# Shaping a minibinder against a diguanylate cyclase

The target is a diguanylate cyclase from an unclassified Sulfuricurvum, possibly a single domain of the protein.

Target sequence: MRHVVVFTDITKLNQLATQDVLTQVANRFKFDQVLEHSIALSQRYGRPLSIMIIDVDHFKAVNDTYGHLIGDEVLKKLAKILSDGIRKSDVIARWGGEEFVVLLPDSELTSAVKLAETLRAKVAESDFTPAKNMTCSIGVVRWNDGDTPDQLLKRVDEKLYTAKESGRNRVIS

Starting binder: SFERYMEHHFEEFLRLREEILRKYGGEEAARRIALLTAIFLQVYNHDVRKNREWRERRRERGRDR

Predicted complex (target, then binder):
């Protein structure tokens, strides 16, 4: 009884520190910690590391048309689709309002791109009623020797920008 | 939006604080709230700073976009 109450309190504190409340994926704080650690491991052991950034296409229009509660439901369903499509060793986080990032340890660029295309297709095939069909744009990069966390994130954001500028609903690597 | 992302986080902090106040009294409640608040502020301040840096980087790329 006392141990159960203490465990529950610690669990809730840990969730506040590491998880996005809406979607239950990692928060930005947790992702930055894991990214920094994973880069250090990749540098030490010469292992591949990739990341992707995922942005919901036209999400502002969903909020404008249906309201923020429906927008929140879109994000929750998106987060579930993404979480179900990645490995246990992968880490997904909510990076901002409508952006998610995925850390892919031990993954070369080609494997990361293949996964990104699978996730993009699953999102495009899913029903987000009342918003109906939603798509996402994805940038993918591999960590290069010497990349800092900020440099890696900058490069993946550039790929996301290209995905959006070239027509959305696509993966750019 | 980032603001709604942070709003959910702050609302959860407030909910957890109210739970502590219901479950504990006096010094024990104060210690637990101090720990909760430190954890919340650590995450909050980190995420606000990182979001500002992220937006600044995008502004420099897009320049008035």
């Amino acid at each position: 009884m006392r141990h159960v109450v203490v465990f529950t309190d610690i669990t809730k504190l840990n969730q506040l520190a590491t998880q996005d409340v809406l979607t239950q994926v990692a928060n930005r704080f947790k992702f930055d910690q894991v990214l920094e650690h994973s880069i250090a491991l990749s540098q030490r052991y010469g292992r591949p590391l990739s990341i992707m950034i995922i942005d919901v296409d036209h999400f502002k229009a969903v909020n404008d048309t249906y309201g923020h509660l429906i927008g929140d439901e879109v994000l929750k369903k998106l987060a579930k689709i993404l979480s179900d499509g990645i490995r246990k060793s992968d880490v997904i986080a909510r990076w901002g309002g409508e952006e998610f990032v995925v850390l892919l340890p031990d993954s070369e660029l080609t494997s990361a791109v293949k996964l990104a295309e699978t996730l993009r297709a699953k999102v495009a095939e899913s029903d987000f009623t009342p918003a109906k069909n939603m798509t996402c744009s994805i940038g993918v990069v591999r960590w290069n020797d010497g990349d800092t966390p900020d440099q890696l994130l900058k490069r993946v954001d550039e790929k996301l920008y290209t995905a959006k500028e070239s027509g959305r609903n696509r993966v750019i690597s | 939006s980032f603001e709604r992302y942070m709003e959910h986080h702050f609302e959860e902090f407030l909910r957890l604080r109210e739970e502590i106040l219901r479950k504990y009294g006096g010094e024990e409640a104060a210690r637990r709230i101090a720990l909760l608040t430190a954890i919340f502020l650590q995450v909050y301040n980190h995420d606000v700073r990182k979001n500002r840096e992220w937006r600044e980087r995008r502004r420099e790329r897009g320049r008035d976009r």

Every structure and outcome here comes from computation, and none has been measured in an experiment.

## The first helix and its neighbors

The starting binder is our template, the best design so far, on which each change is made. In its first helix, L16 rests against the target's K12. Does L16I make a better binder?

No, the two are predicted to be on par, so the template stays. Isoleucine lies against K12 just as leucine does, which suggests that either hydrocarbon shape suits the nonpolar stem of that lysine.

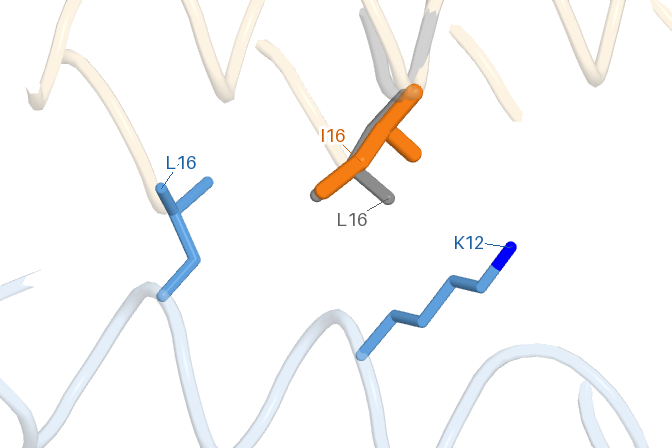
The L16I change beside target K12 and L16, with the old side chain in gray, the new one in orange and target residues in blue. In every panel, a dashed line is a polar contact in that particular model; some don't hold up in repeat predictions, and the text doesn't count them.

The next round pairs Y5D with R32Q. The binder's Y5 lies against target D20 and R94 and hydrogen-bonds to the backbone of R28, while its R32, in the second helix, forms a salt bridge with target D9. Do these changes weaken the interaction?

No, the modelled interaction is essentially unaffected, and neither is kept. D5 forms a salt bridge with target R94, while Q32 finds no lasting partner and the binder's H8 loses its contacts. The new charge pair may offset the losses, though we cannot separate the two changes.

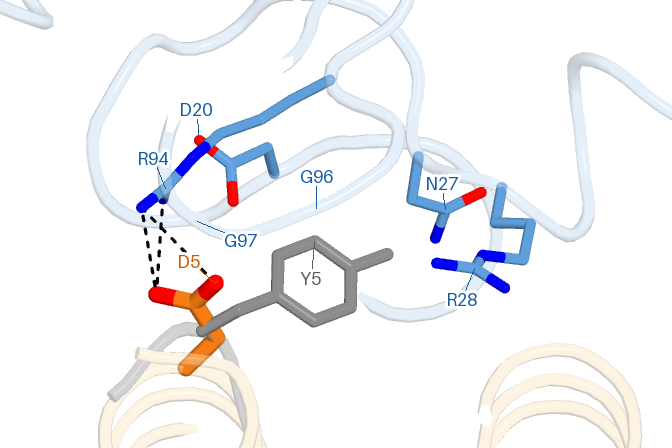
The Y5D change among target D20, N27, R28, R94, G96 and G97.

F40, in the binder's second helix, only grazes target L16. Would F40L be a stronger or a weaker candidate?

Much weaker, the prediction says, and we drop it. L40 makes no stable contact with the target, and the binder's Y5 loses its hydrogen bond to target R28. Those differences hardly explain so large a fall. Perhaps the phenylalanine ring supports the binder's own helices, holding other residues in position.

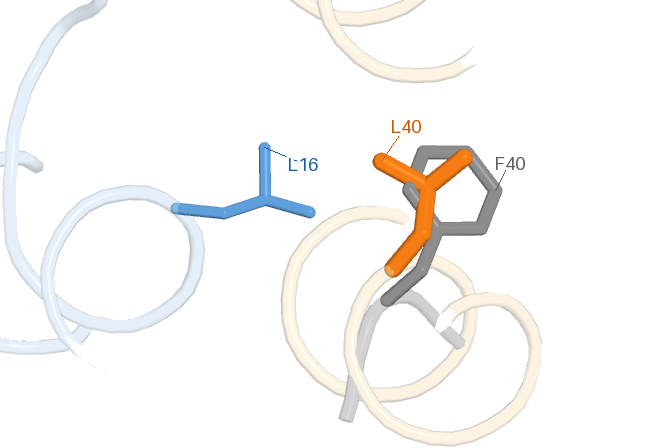
The F40L change near target L16.

## Around the target's R28 and out to the edges

The binder's D47 hydrogen-bonds to the backbone of target F29. With D47E, one carbon longer, should we expect better or worse binding?

Neither; predicted binding is about the same, and D47 stays. E47 turns to target R28, lying against it and forming both a salt bridge and a hydrogen bond to its backbone. But the F29 bond disappears, as does the bond from the binder's Y5 to R28, so this looks like an even exchange.

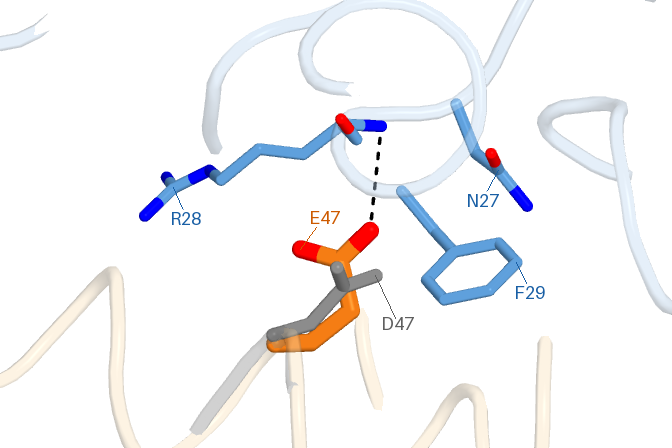
The D47E change beside target N27, R28 and F29.

Now take L16H with R65Q. The binder's L16 leans on target K12, and R65, at the binder's tail, brushes target Y161. Is this version a better binder than the template?

No, it is predicted to be a poorer one and is set aside. H16 still touches K12, and Q65 settles against Y161 with a hydrogen bond, so the contacts do not explain the decline. Since isoleucine is tolerated at binder position 16, the more polar histidine is a possible culprit, but this pair cannot prove it.

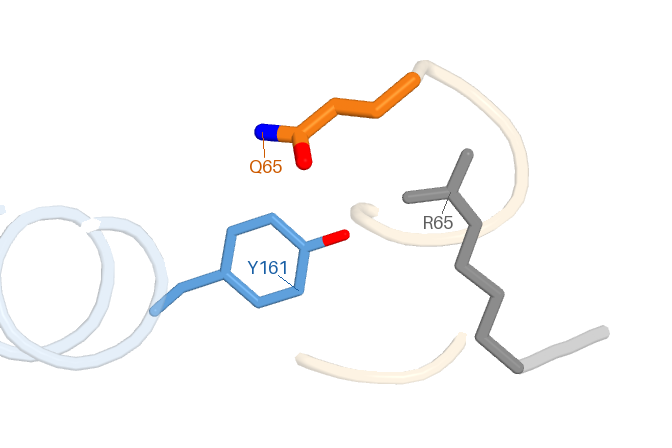
The R65Q change at target Y161, with the old binder laid onto the new pose.

This round combines F13D and L35S. The binder's F13, in the first helix, has no regular contact with the target, while L35, in the second, sits against target L13. Does the pair weaken the interaction?

Yes, the computed interaction weakens, and both are discarded. Neither D13 nor S35 holds on to the target. Serine is probably too small and polar to cover L13, and aspartate in place of an aromatic ring may unsettle the binder's fold. Either could be responsible.

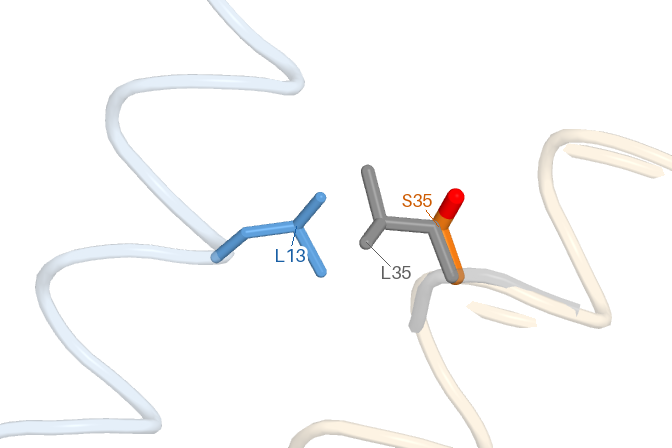
The L35S change opposite target L13.

Farther along the second helix, K50 lies against target R28, hydrogen-bonds to it through the backbone and forms a salt bridge with target D150. Would K50R be a stronger or a weaker candidate?

Stronger, according to the model, and K50R enters the template. R50 gives up the backbone bond but stays against R28, and it now pairs with target D32 as well as D150. Arginine's broad guanidinium group can donate hydrogen bonds in several directions, which probably lets it serve both acids at once.

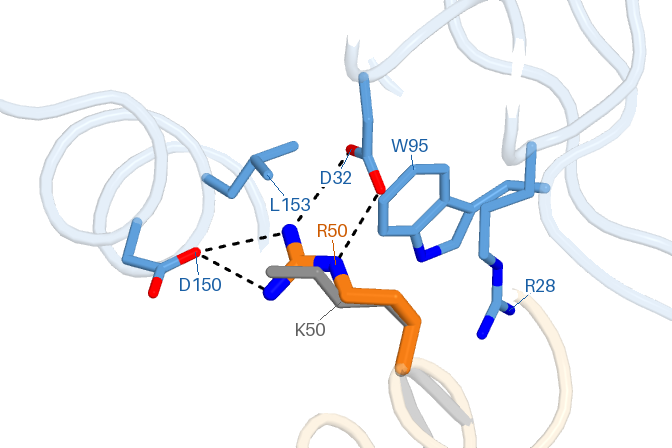
The K50R change among target R28, D32, W95, D150 and L153.

Consider Y5E together with D47Y. In the template, Y5 touches target D20 and R94 and bonds to the R28 backbone, while D47 rests on target R28 and bonds to the F29 backbone. Is binding expected to get better or worse?

Far worse, by the prediction, so neither change survives. The model cannot place this binder with confidence, leaving no new contacts to interpret. An acid at binder position 5 was tolerated earlier, as was glutamate at 47, so suspicion leans toward the bulky tyrosine. Disturbing both sites around R28 together could also be the cause.

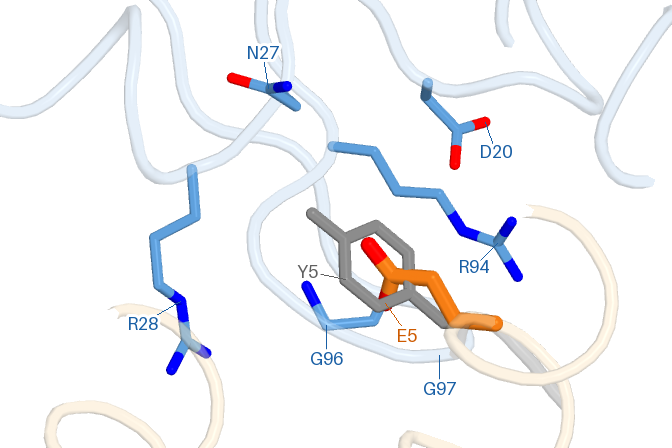
The Y5E change, shown with target D20, N27, R28, R94, G96 and G97.

The binder's H46 lies against target F29 and D32 and hydrogen-bonds to D32. Does H46D give us a better binder?

No, it gives a much poorer one in the prediction, and histidine stays. D46 has no lasting target contact, and the binder's first helix loses contacts with target L16 and R28. The likely reason is that a ring able to cover F29 and donate a hydrogen bond has become a short acid, which D32 would repel.

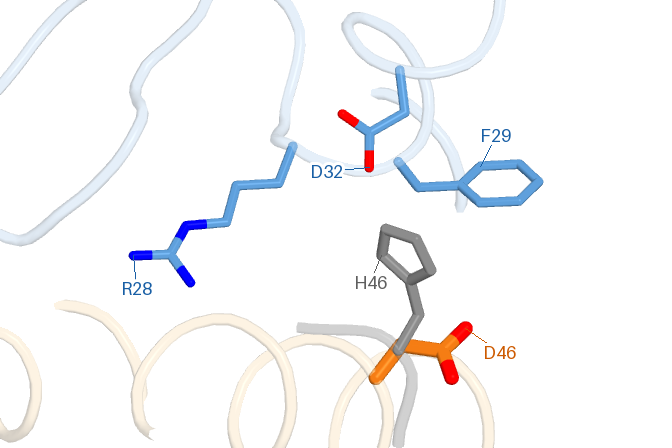
The H46D change beside target R28, F29 and D32.

## Side chains along both helices

Next come E12M and R61Q. The binder's E12 rests on target L16 and V21, while R61 forms a salt bridge with target D157 and lies against Y161. Do they weaken the interaction?

No, it is predicted to be essentially unchanged, and the template stands. M12 covers the same hydrophobic residues as glutamate, while Q61 merely skims target K154 and E158. A greasier side chain might make up for the lost salt bridge, or both positions may simply matter little.

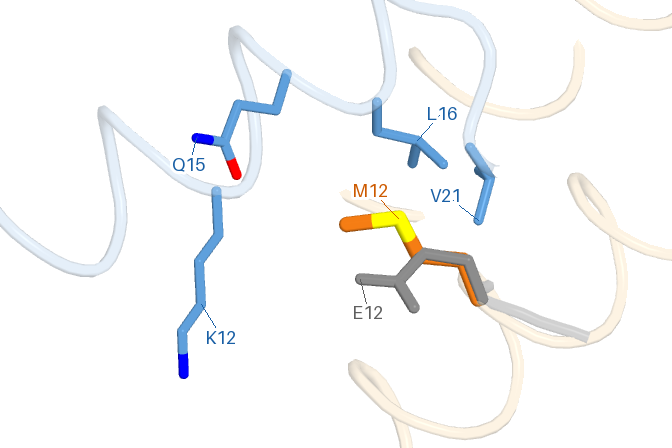
The E12M change near target K12, Q15, L16 and V21.

N51, in the binder's second helix, only just reaches target R28. Would N51F make a stronger or a weaker candidate?

Weaker, it seems from the model, so it is not kept. The phenylalanine makes no more contact with R28 than asparagine does. The contacts offer no clear explanation, though a hydrophobic ring left unburied in this charged neighborhood may be a poor fit.

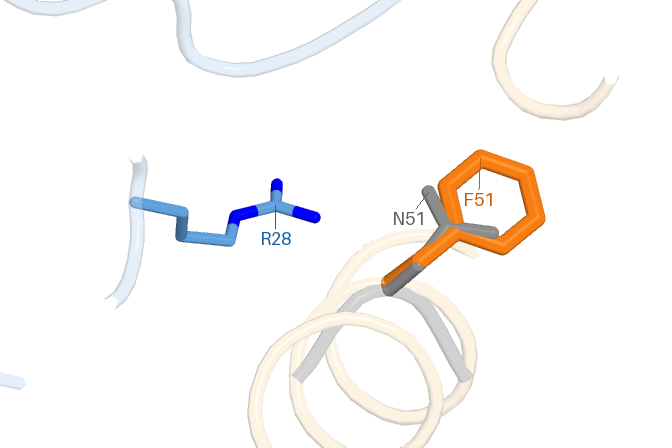
The N51F change next to target R28.

In the first helix we try R15D with E19Q. The binder's R15 sits close to the like charge of target K12, and E19 touches that lysine only lightly in this template. Should binding get better or worse?

Worse; predicted binding drops, and both are rejected. D15 makes no regular target contact, Q19 hydrogen-bonds to K12, and the binder's Y5 slips away from target D20. Removing a repulsion and adding a bond sounds helpful, so the local contacts leave this unexplained. One possibility is that aspartate, a poor helix former, destabilizes the helix.

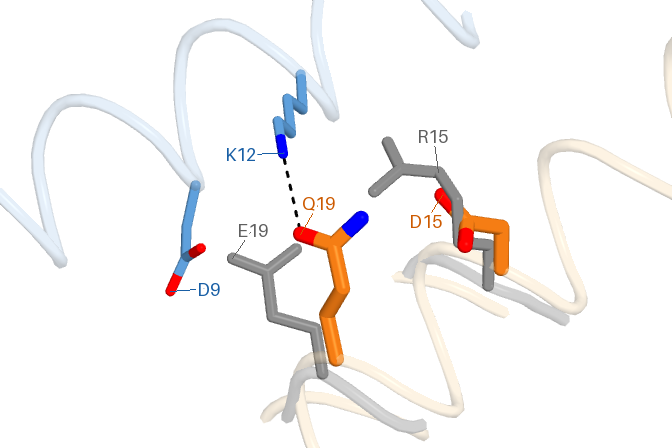
The R15D and E19Q changes near target D9 and K12.

The binder's R58 forms salt bridges with target E99 and D157 and also rests against D157. Is R58K, which keeps the charge, a better binder?

No, it is computed to be poorer, and arginine remains. K58 holds E99 but loses D157. This mirrors position 50: lysine's compact amino group seems less able than arginine's guanidinium to span neighboring acids.

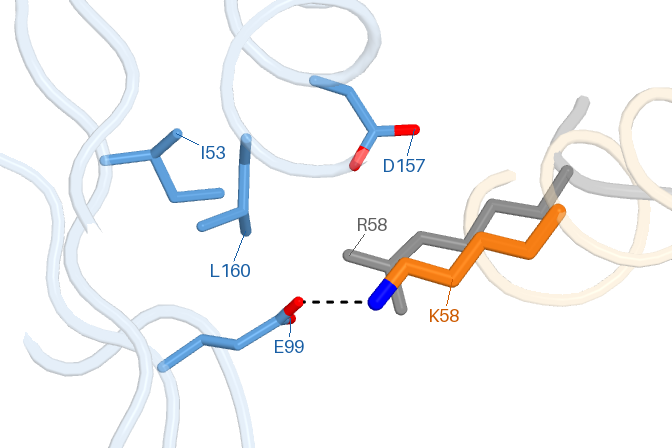
The R58K change among target I53, E99, D157 and L160.

## The flanks of the interface

Now pair H9G with R57W. The binder's H9 sits against target L16, while R57 forms a salt bridge with target D150 and lies along K154. Does this weaken the interaction?

No, the modelled interaction tightens, and both changes join the template. G9 scarcely reaches target L16 and V21, and the binder's E12 loses touch with L16. W57, however, spreads across target K154, D157 and E158. Its broad ring plausibly covers the carbon stems of those charged residues, although removing the histidine could contribute too.

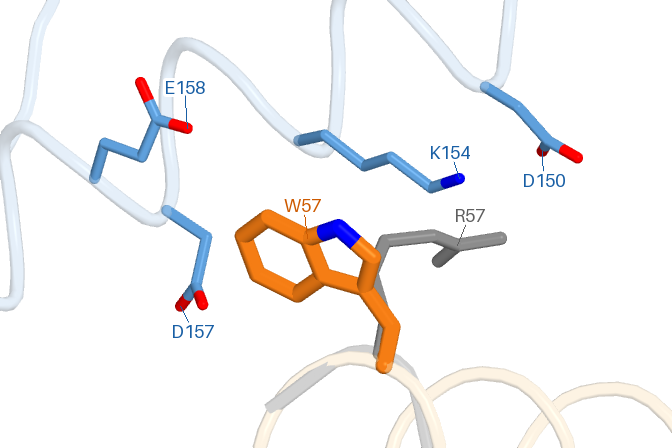
The R57W change beside target D150, K154, D157 and E158.

This round brings H8Q and N51E. The binder's H8 rests on target L22 and hydrogen-bonds to D72, while N51 makes only glancing contact with target R28. Is the candidate stronger or weaker?

Stronger, the prediction indicates, and both are carried forward. Q8 keeps the histidine's contacts and adds a hydrogen bond to target R94, plausibly because its amide can both donate and accept. E51 forms a salt bridge with R28, offering the opposite charge that phenylalanine could not. The binder's F2 and D47 also gain contacts with R28. The credit belongs to the pair, since neither change is tested alone.

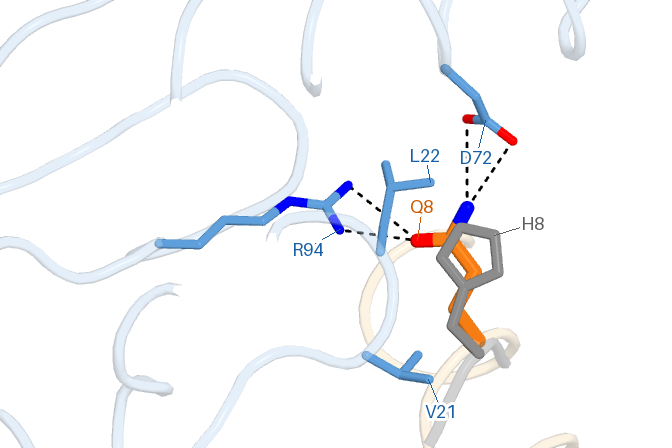
The H8Q change among target V21, L22, D72 and R94.

What about F2L with Y24E? The binder's F2 now lies against target R28, and Y24, in the loop between the helices, covers target V5 and hydrogen-bonds to D9. Do we expect better or worse binding?

Worse; the computed binding falls, and the template is unchanged. L2 only brushes target G97, and E24 hardly reaches V5. Losing either ring could explain it, and glutamate also brings a negative charge toward target D9.

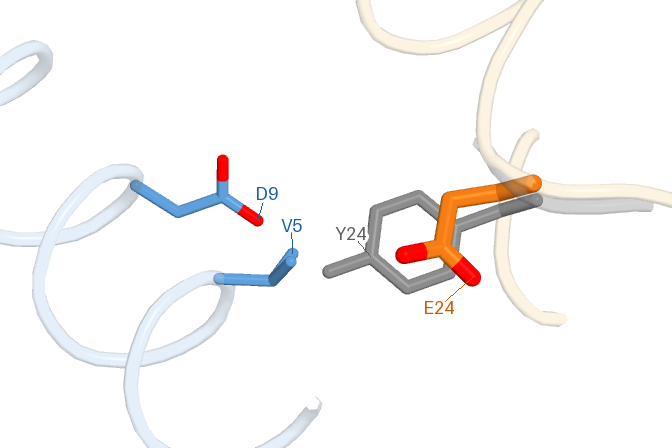
The Y24E change near target V5 and D9.

## What this target wants from a binder

The best design carries H8Q, H9G, K50R, N51E and R57W. It is predicted to bind far better than the starting binder, with a confidently modelled interface.

Final binder: SFERYMEQGFEEFLRLREEILRKYGGEEAARRIALLTAIFLQVYNHDVRREREWREWRRERGRDR

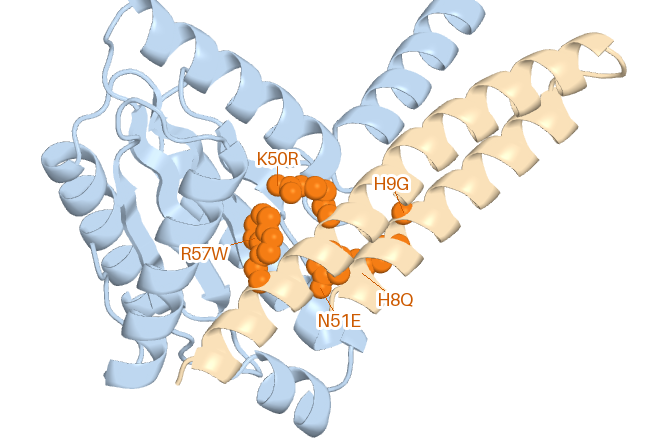
The whole final complex, with the target in pale blue, the binder in pale orange and the side chains that differ from the start as orange spheres.

The clearest predicted preferences lie in the binder's second helix. They favor arginine at 50, spanning target D32 and D150, and at 58, spanning target E99 and D157; lysine does less well at both. They also favor keeping histidine at 46, against target F29 and D32, and phenylalanine at 40, despite its slight contact.

Around target R28, the predictions favor acids at binder positions 47 and 51. Glutamine at 8, bonding to target D72 and R94, and tryptophan at 57, over target K154, belong to improved designs, though each arrives with a second change.

Nonpolar contact carries much of the remaining modelled interface. The binder's L35, L36, I39 and V43 cover target L13, A17 and F29, and its W54 sits against target I53, W95, L153 and D157. Of these, only L35 is varied, and only in a pair. The aromatic rings at binder positions 2 and 24 also appear worth keeping.

The predictions argue against an acid facing target D32, a smaller side chain at binder position 40, phenylalanine at 51, and combining Y5E with D47Y. An added salt bridge or hydrogen bond does not guarantee a predicted gain, particularly when it displaces a contact the binder already has.